Student: Which surface of the target does this nanobody cover?

Tutor: It covers a patch of beta strands on the GIN domain-containing autotransporter adhesin head protein from a Verrucomicrobiota bacterium. The structures and the changes in binding we discuss all come from computation, and no measurement has confirmed them.

Student: Here are the sequences, numbered sequentially along each chain rather than by an antibody scheme.

Target: MSLAGCNSQSGSIIEESLERVYPIEANADITVQNEDGAVLVYGSNTNELQIHATKKAYSSRRLKEIAIDVSVHATTVSIGTKFPPKRRWALTDHSGTVDYTIVLPATTNLQQLRLAAGEILVDGMRGLQQS

Starting nanobody: QVKLEESGGGLVQAGGSLRLSCAASERLFDRSSMAWFRQAPGAEREFVAVIEWGSRFTYYADSVKGRFTISRDNAKVTVYLQMNNLKREDTAVYFCAVNTGSKSSVREKDYDYWGQGTQVTVSS

How do they meet?

Tutor: The binder's CDR3 lies along a target strand, with Ser102, Ser104 and Val106 making backbone hydrogen bonds to the target's Glu19 and Val21. From CDR2, Phe57 and Tyr59 rest against the target's Tyr22, while Glu52 forms a salt bridge with its Arg20.

Student: Each variant builds on the incumbent, the best design so far. How does S102H/S104Y alter the interaction?

Tutor: The predicted interaction is greatly diminished. Both binder serines pair with the target's backbone, and Ser104 also hydrogen-bonds to the target's Tyr22. With two rings in their place, the variant has no reliable docked position. Bulk may disturb the strand pairing, though neither mutation can be blamed alone. The starting design stays.

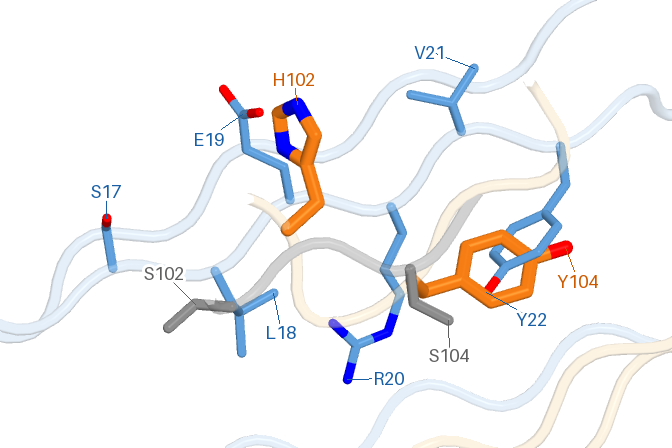
S102H/S104Y is laid onto the earlier design's pose beside target residues Ser17 to Tyr22, with old side chains gray, new ones orange and the target's residues blue. Each close-up shows one of several predicted models, with close polar atoms joined by dashes; only those that persist from model to model count as bonds in the text.

Student: Does V106Y compromise recognition of the target?

Tutor: No, predicted recognition improves greatly. The binder's Val106 bonds to the backbone of the target's Val21 and touches Tyr22 and Pro23. Tyrosine keeps all that, packs against Val21 and Glu48, and hydrogen-bonds to Glu48. The binder's Val50 also comes against the target's Tyr22. A long ring with a polar tip seems to suit a nonpolar patch ending in an acid. This becomes the incumbent.

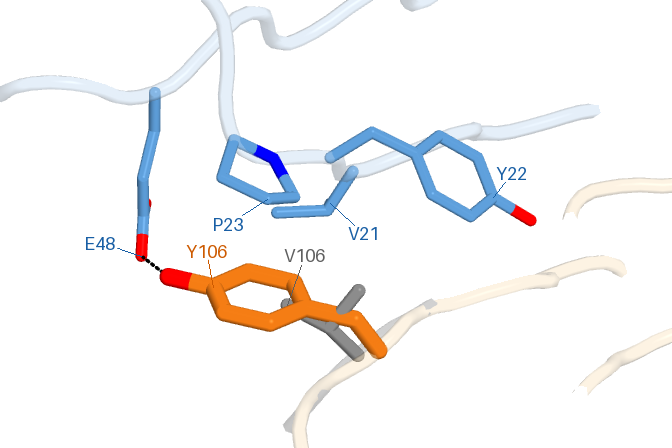
V106Y is shown with the target's Val21, Tyr22, Pro23 and Glu48.

Student: By your best estimate, does S105I strengthen, weaken or preserve binding?

Tutor: It weakens it severely, by this estimate. The binder's Ser105 only grazes the target's Val21 and Tyr22, yet with isoleucine no convincing complex emerges. Position 105 lies between residues that pair with the target's backbone, so a larger, branched side chain may upset the loop's shape. We keep serine.

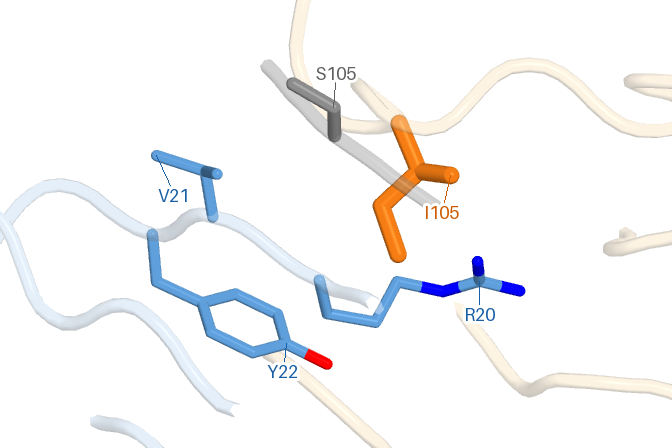
S105I is shown with the target's Arg20, Val21 and Tyr22.

Student: Following V50F, how does the binder compare with the incumbent?

Tutor: It is predicted to bind better. Both valine and phenylalanine at this CDR2 position touch the target's Tyr22, but the ring probably offers it a broader surface. The binder's Lys103 and Ser105 also settle against the target's Val21, although Phe57 loses its packing on Tyr22 and Ser104 its hydrogen bond there. V50F is carried forward.

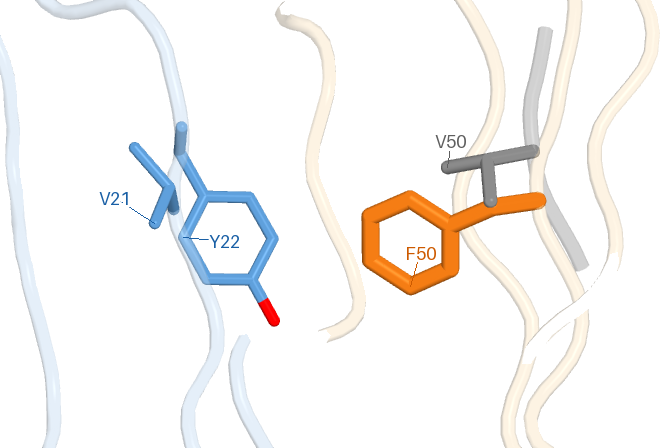
V50F is shown with the target's Val21 and Tyr22.

Student: What does L28I do to the interaction?

Tutor: It leaves the modelled interaction essentially unaltered. Neither leucine nor isoleucine at this CDR1 position makes lasting contact with the target, so a swap between such similar side chains has little to act on. The incumbent stands.

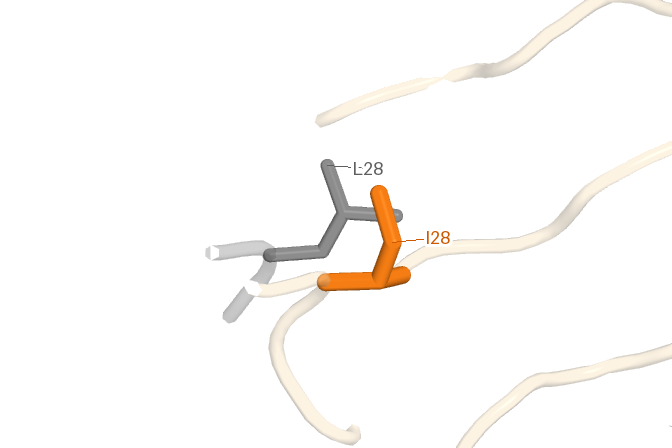
L28I is shown with no target residue close enough to be drawn.

Student: Is recognition compromised by Y59L?

Tutor: Yes, predicted recognition suffers. The binder's Tyr59 in CDR2 spans the target's Tyr22, Pro23 and Val72, whereas leucine reaches only Tyr22. The binder's Phe50 also loses touch with Tyr22, and Lys103 with the target's Val21. Leucine is hydrophobic but apparently lacks the reach and flat face this patch favors. Tyr59 stays.

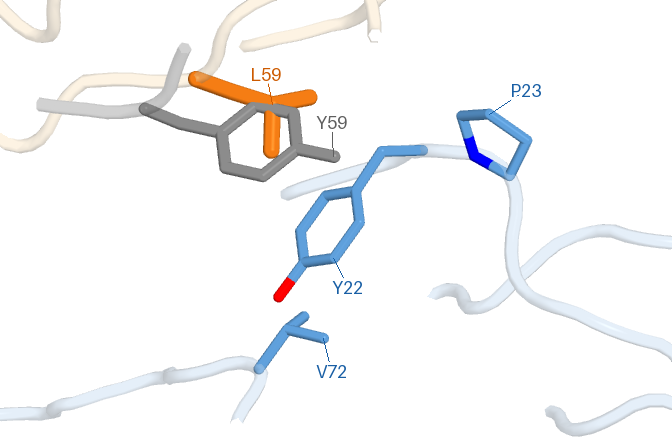
Y59L is shown with the target's Tyr22, Pro23 and Val72.

Student: Would you expect S105L/R107K to strengthen, weaken or preserve binding?

Tutor: I would expect it to weaken binding sharply. In the incumbent, both CDR3 residues lie against the target's Val21, and Arg107 forms a salt bridge with its Glu48. The variant cannot be placed on the target with any certainty. Lysine keeps the charge, and leucine recalls the trouble with isoleucine, so I suspect position 105, but this pair cannot settle it. Neither mutation is kept.

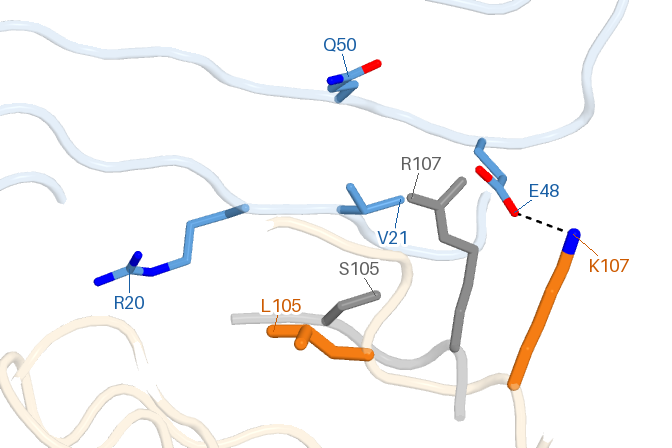
S105L/R107K is shown with the target's Arg20, Val21, Glu48 and Gln50.

Student: After K103I, how does binding compare with the incumbent's?

Tutor: It is computed to be comparable. The binder's Lys103 in CDR3 packs against the target's Glu19 and Val21, and isoleucine retains only Glu19. Removing a positive charge beside an acid might sound costly, but this lysine makes no salt bridge in the incumbent and may serve mainly as a carbon chain. Lysine remains.

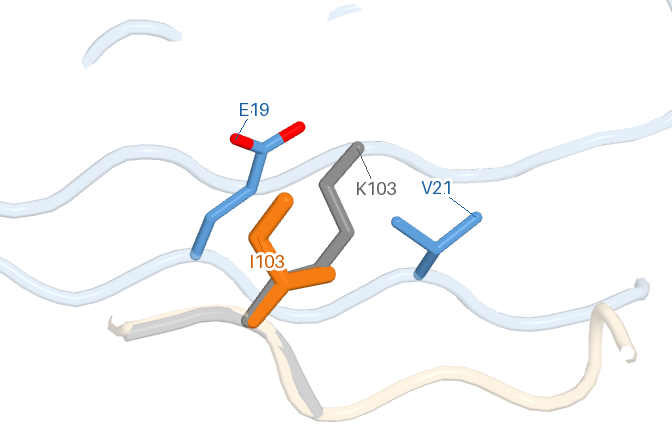
K103I is shown with the target's Glu19 and Val21.

Student: Tell me how F57W/K103R changes the interaction.

Tutor: The interaction is predicted to diminish. The binder's Phe57 now lies against the target's Arg20 and Val70. Tryptophan keeps both, adds Asp69 and hydrogen-bonds to Tyr22. Arginine at binder position 103 keeps lysine's packing and adds a salt bridge to the target's Glu19. These extra contacts do not explain the decline, and we cannot tell which mutation causes it. Both are dropped.

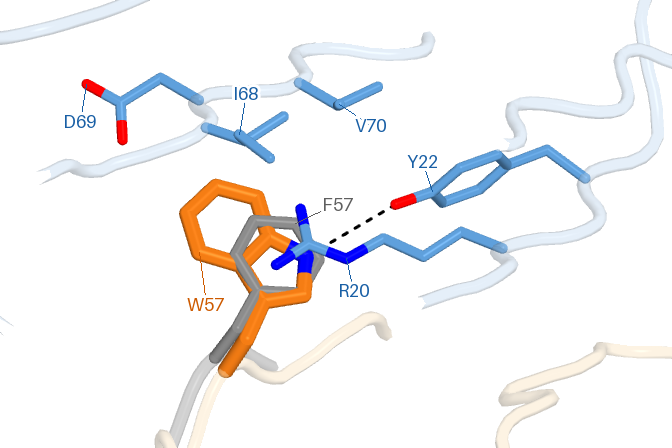
F57W is shown with the target's Arg20, Tyr22, Ile68, Asp69 and Val70.

Student: Does R56D/F57Y compromise recognition?

Tutor: No, recognition is predicted to improve. Tyrosine at binder position 57 keeps phenylalanine's packing on the target's Arg20 and Val70, adds Tyr22, and hydrogen-bonds to both Tyr22 and the backbone of Val70. Position 56 has no persistent target contact as arginine or aspartate, while the binder's Asp30 gains a salt bridge to Lys64 on a target helix. The new hydroxyl is an appealing explanation, but the charge reversal could also contribute. Both mutations enter the incumbent.

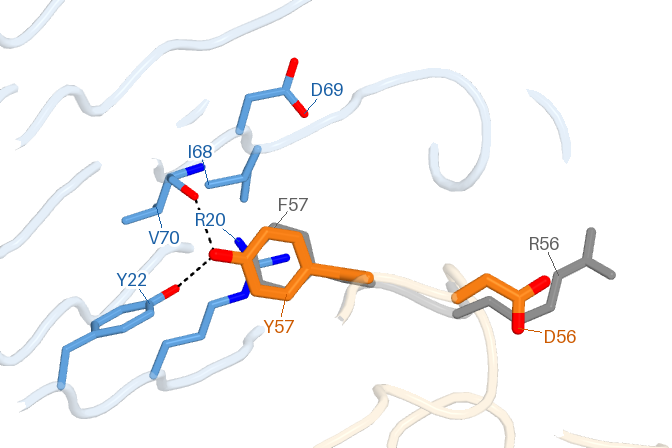
R56D/F57Y is shown with the target's Arg20, Tyr22, Ile68, Asp69 and Val70.

Student: What is your estimate for S104K/S105T: stronger, weaker or preserved binding?

Tutor: Much weaker, by this estimate. The binder's Ser104 pairs with the backbone of the target's Glu19 and Val21, and Ser105 rests on Val21. The variant finds no dependable binding arrangement. Both side chains grow, which may crowd the paired strands, though their separate effects are unknown. The serines stay.

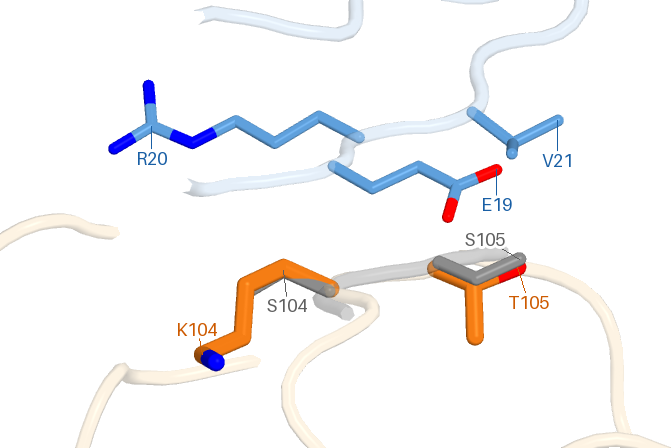
S104K/S105T is shown with the target's Glu19, Arg20 and Val21.

Student: Following Y106V, how does the binder compare with the incumbent?

Tutor: It is predicted to bind worse. Valine retains the backbone bond to the target's Val21 and the packing on Val21, Tyr22 and Pro23, but loses both the packing and the hydrogen bond with Glu48. The binder's Arg107 now packs on Glu48, while Tyr57 loses its packing on the target's Val70. This reversal supports the idea that tyrosine's reach to Glu48 matters, and Tyr106 stays.

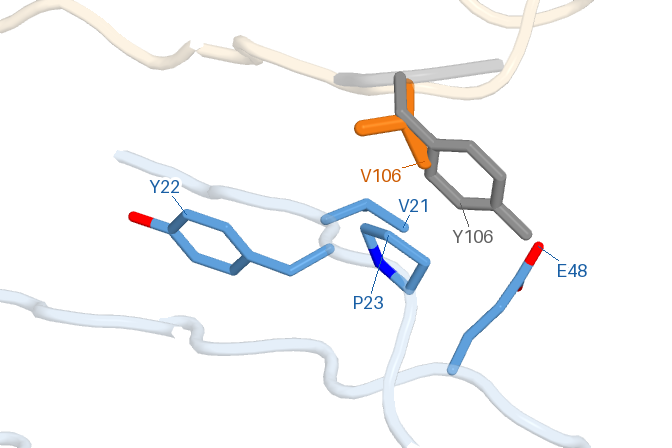
Y106V is shown with the target's Val21, Tyr22, Pro23 and Glu48.

Student: How does Y106D alter the interaction?

Tutor: It drastically diminishes the predicted interaction. Where the binder's tyrosine covers the target's Val21, Tyr22 and Pro23 and bonds to Glu48, aspartate gives no trustworthy pose. It probably fares worse than valine because it puts a negative charge on a nonpolar patch near another acid. The incumbent is unchanged.

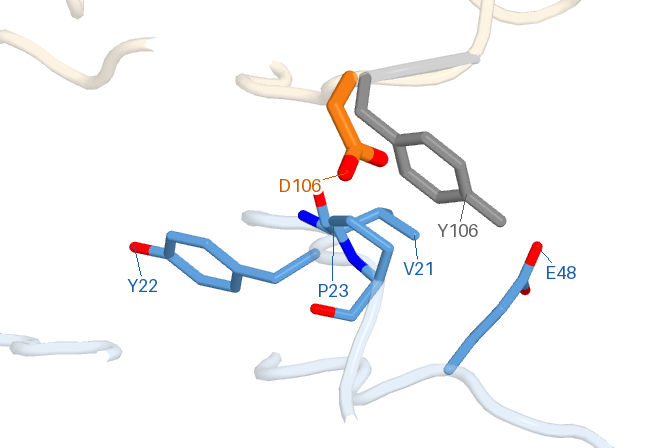
Y106D is laid onto the earlier design's pose beside the target's Val21, Tyr22, Pro23 and Glu48.

Student: Does K103I compromise recognition in the present incumbent?

Tutor: No, predicted recognition is about the same. Here lysine and isoleucine at binder position 103 both pack only against the target's Glu19, again suggesting that the charge is dispensable. With no clear gain, lysine is retained.

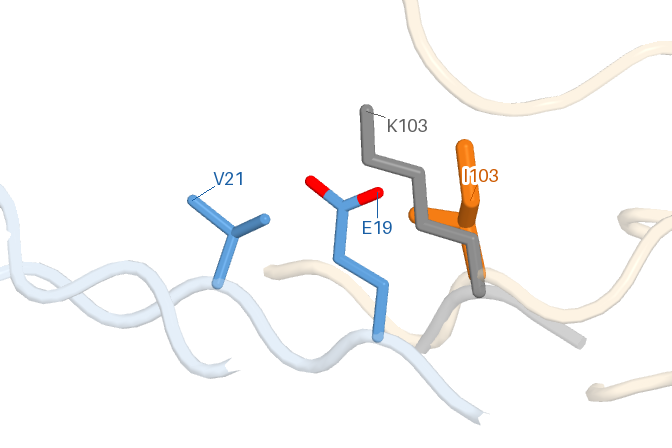
K103I is shown with the target's Glu19 and Val21.

Student: By your estimate, does S102H/S104L strengthen, weaken or preserve binding?

Tutor: It weakens it greatly, by this estimate. Yet the binder's His102 keeps the backbone bond to the target's Glu19, and Leu104 keeps those to Glu19 and Val21 while adding packing on Arg20. The binder's Asp30 loses its salt bridge to the target's Lys64, but the contacts hardly account for so large a drop. The larger side chains may strain the loop, and neither is kept.

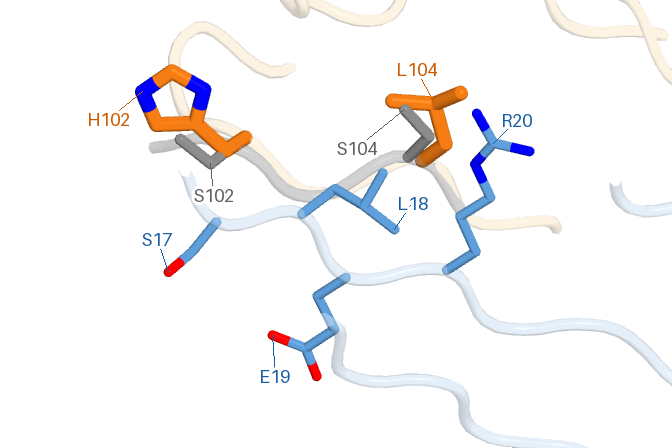
S102H/S104L is shown with the target's Ser17, Leu18, Glu19 and Arg20.

Student: Which design is best overall?

Tutor: The one carrying V50F/R56D/F57Y/V106Y. It is predicted to bind far better than the start, with a confidently modelled interface.

Final nanobody: QVKLEESGGGLVQAGGSLRLSCAASERLFDRSSMAWFRQAPGAEREFVAFIEWGSDYTYYADSVKGRFTISRDNAKVTVYLQMNNLKREDTAVYFCAVNTGSKSSYREKDYDYWGQGTQVTVSS

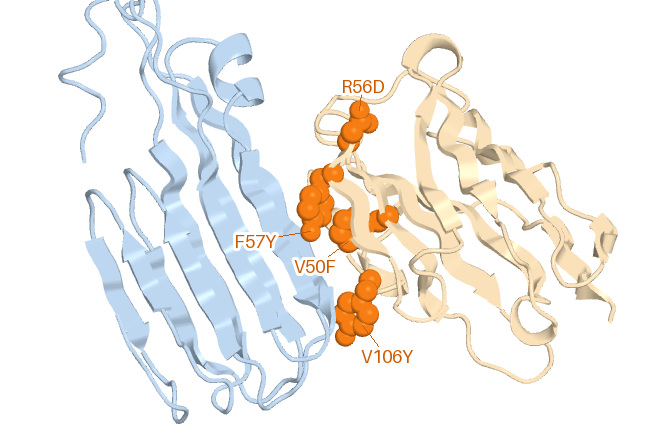
The whole final complex is shown with the target pale blue, the binder pale orange and the side chains that differ from the start as orange spheres.

Student: So what does this target want from a binder?

Tutor: The predictions favor a CDR3 that pairs with the backbone of the target's Glu19 and Val21, with serines at binder positions 102, 104 and 105. Every variant enlarging them fares far worse, although only 105 is changed alone. Position 103 accepts lysine or isoleucine.

They also favor aromatic side chains around the target's Tyr22: the binder's Phe50, Tyr59 reaching Pro23 and Val72, Tyr106 reaching Glu48, and Tyr57, in company with Asp56, bonding to Tyr22 and Val70. Around these, the binder's Glu52, Arg107 and Asp30 form salt bridges with the target's Arg20, Glu48 and Lys64 respectively, and framework Lys65 hydrogen-bonds to the target's His73, though none of these is tested alone. The predictions argue against bulk at the CDR3 serines, against trading the rings at 59 or 106 for smaller aliphatic side chains, and especially against aspartate at 106.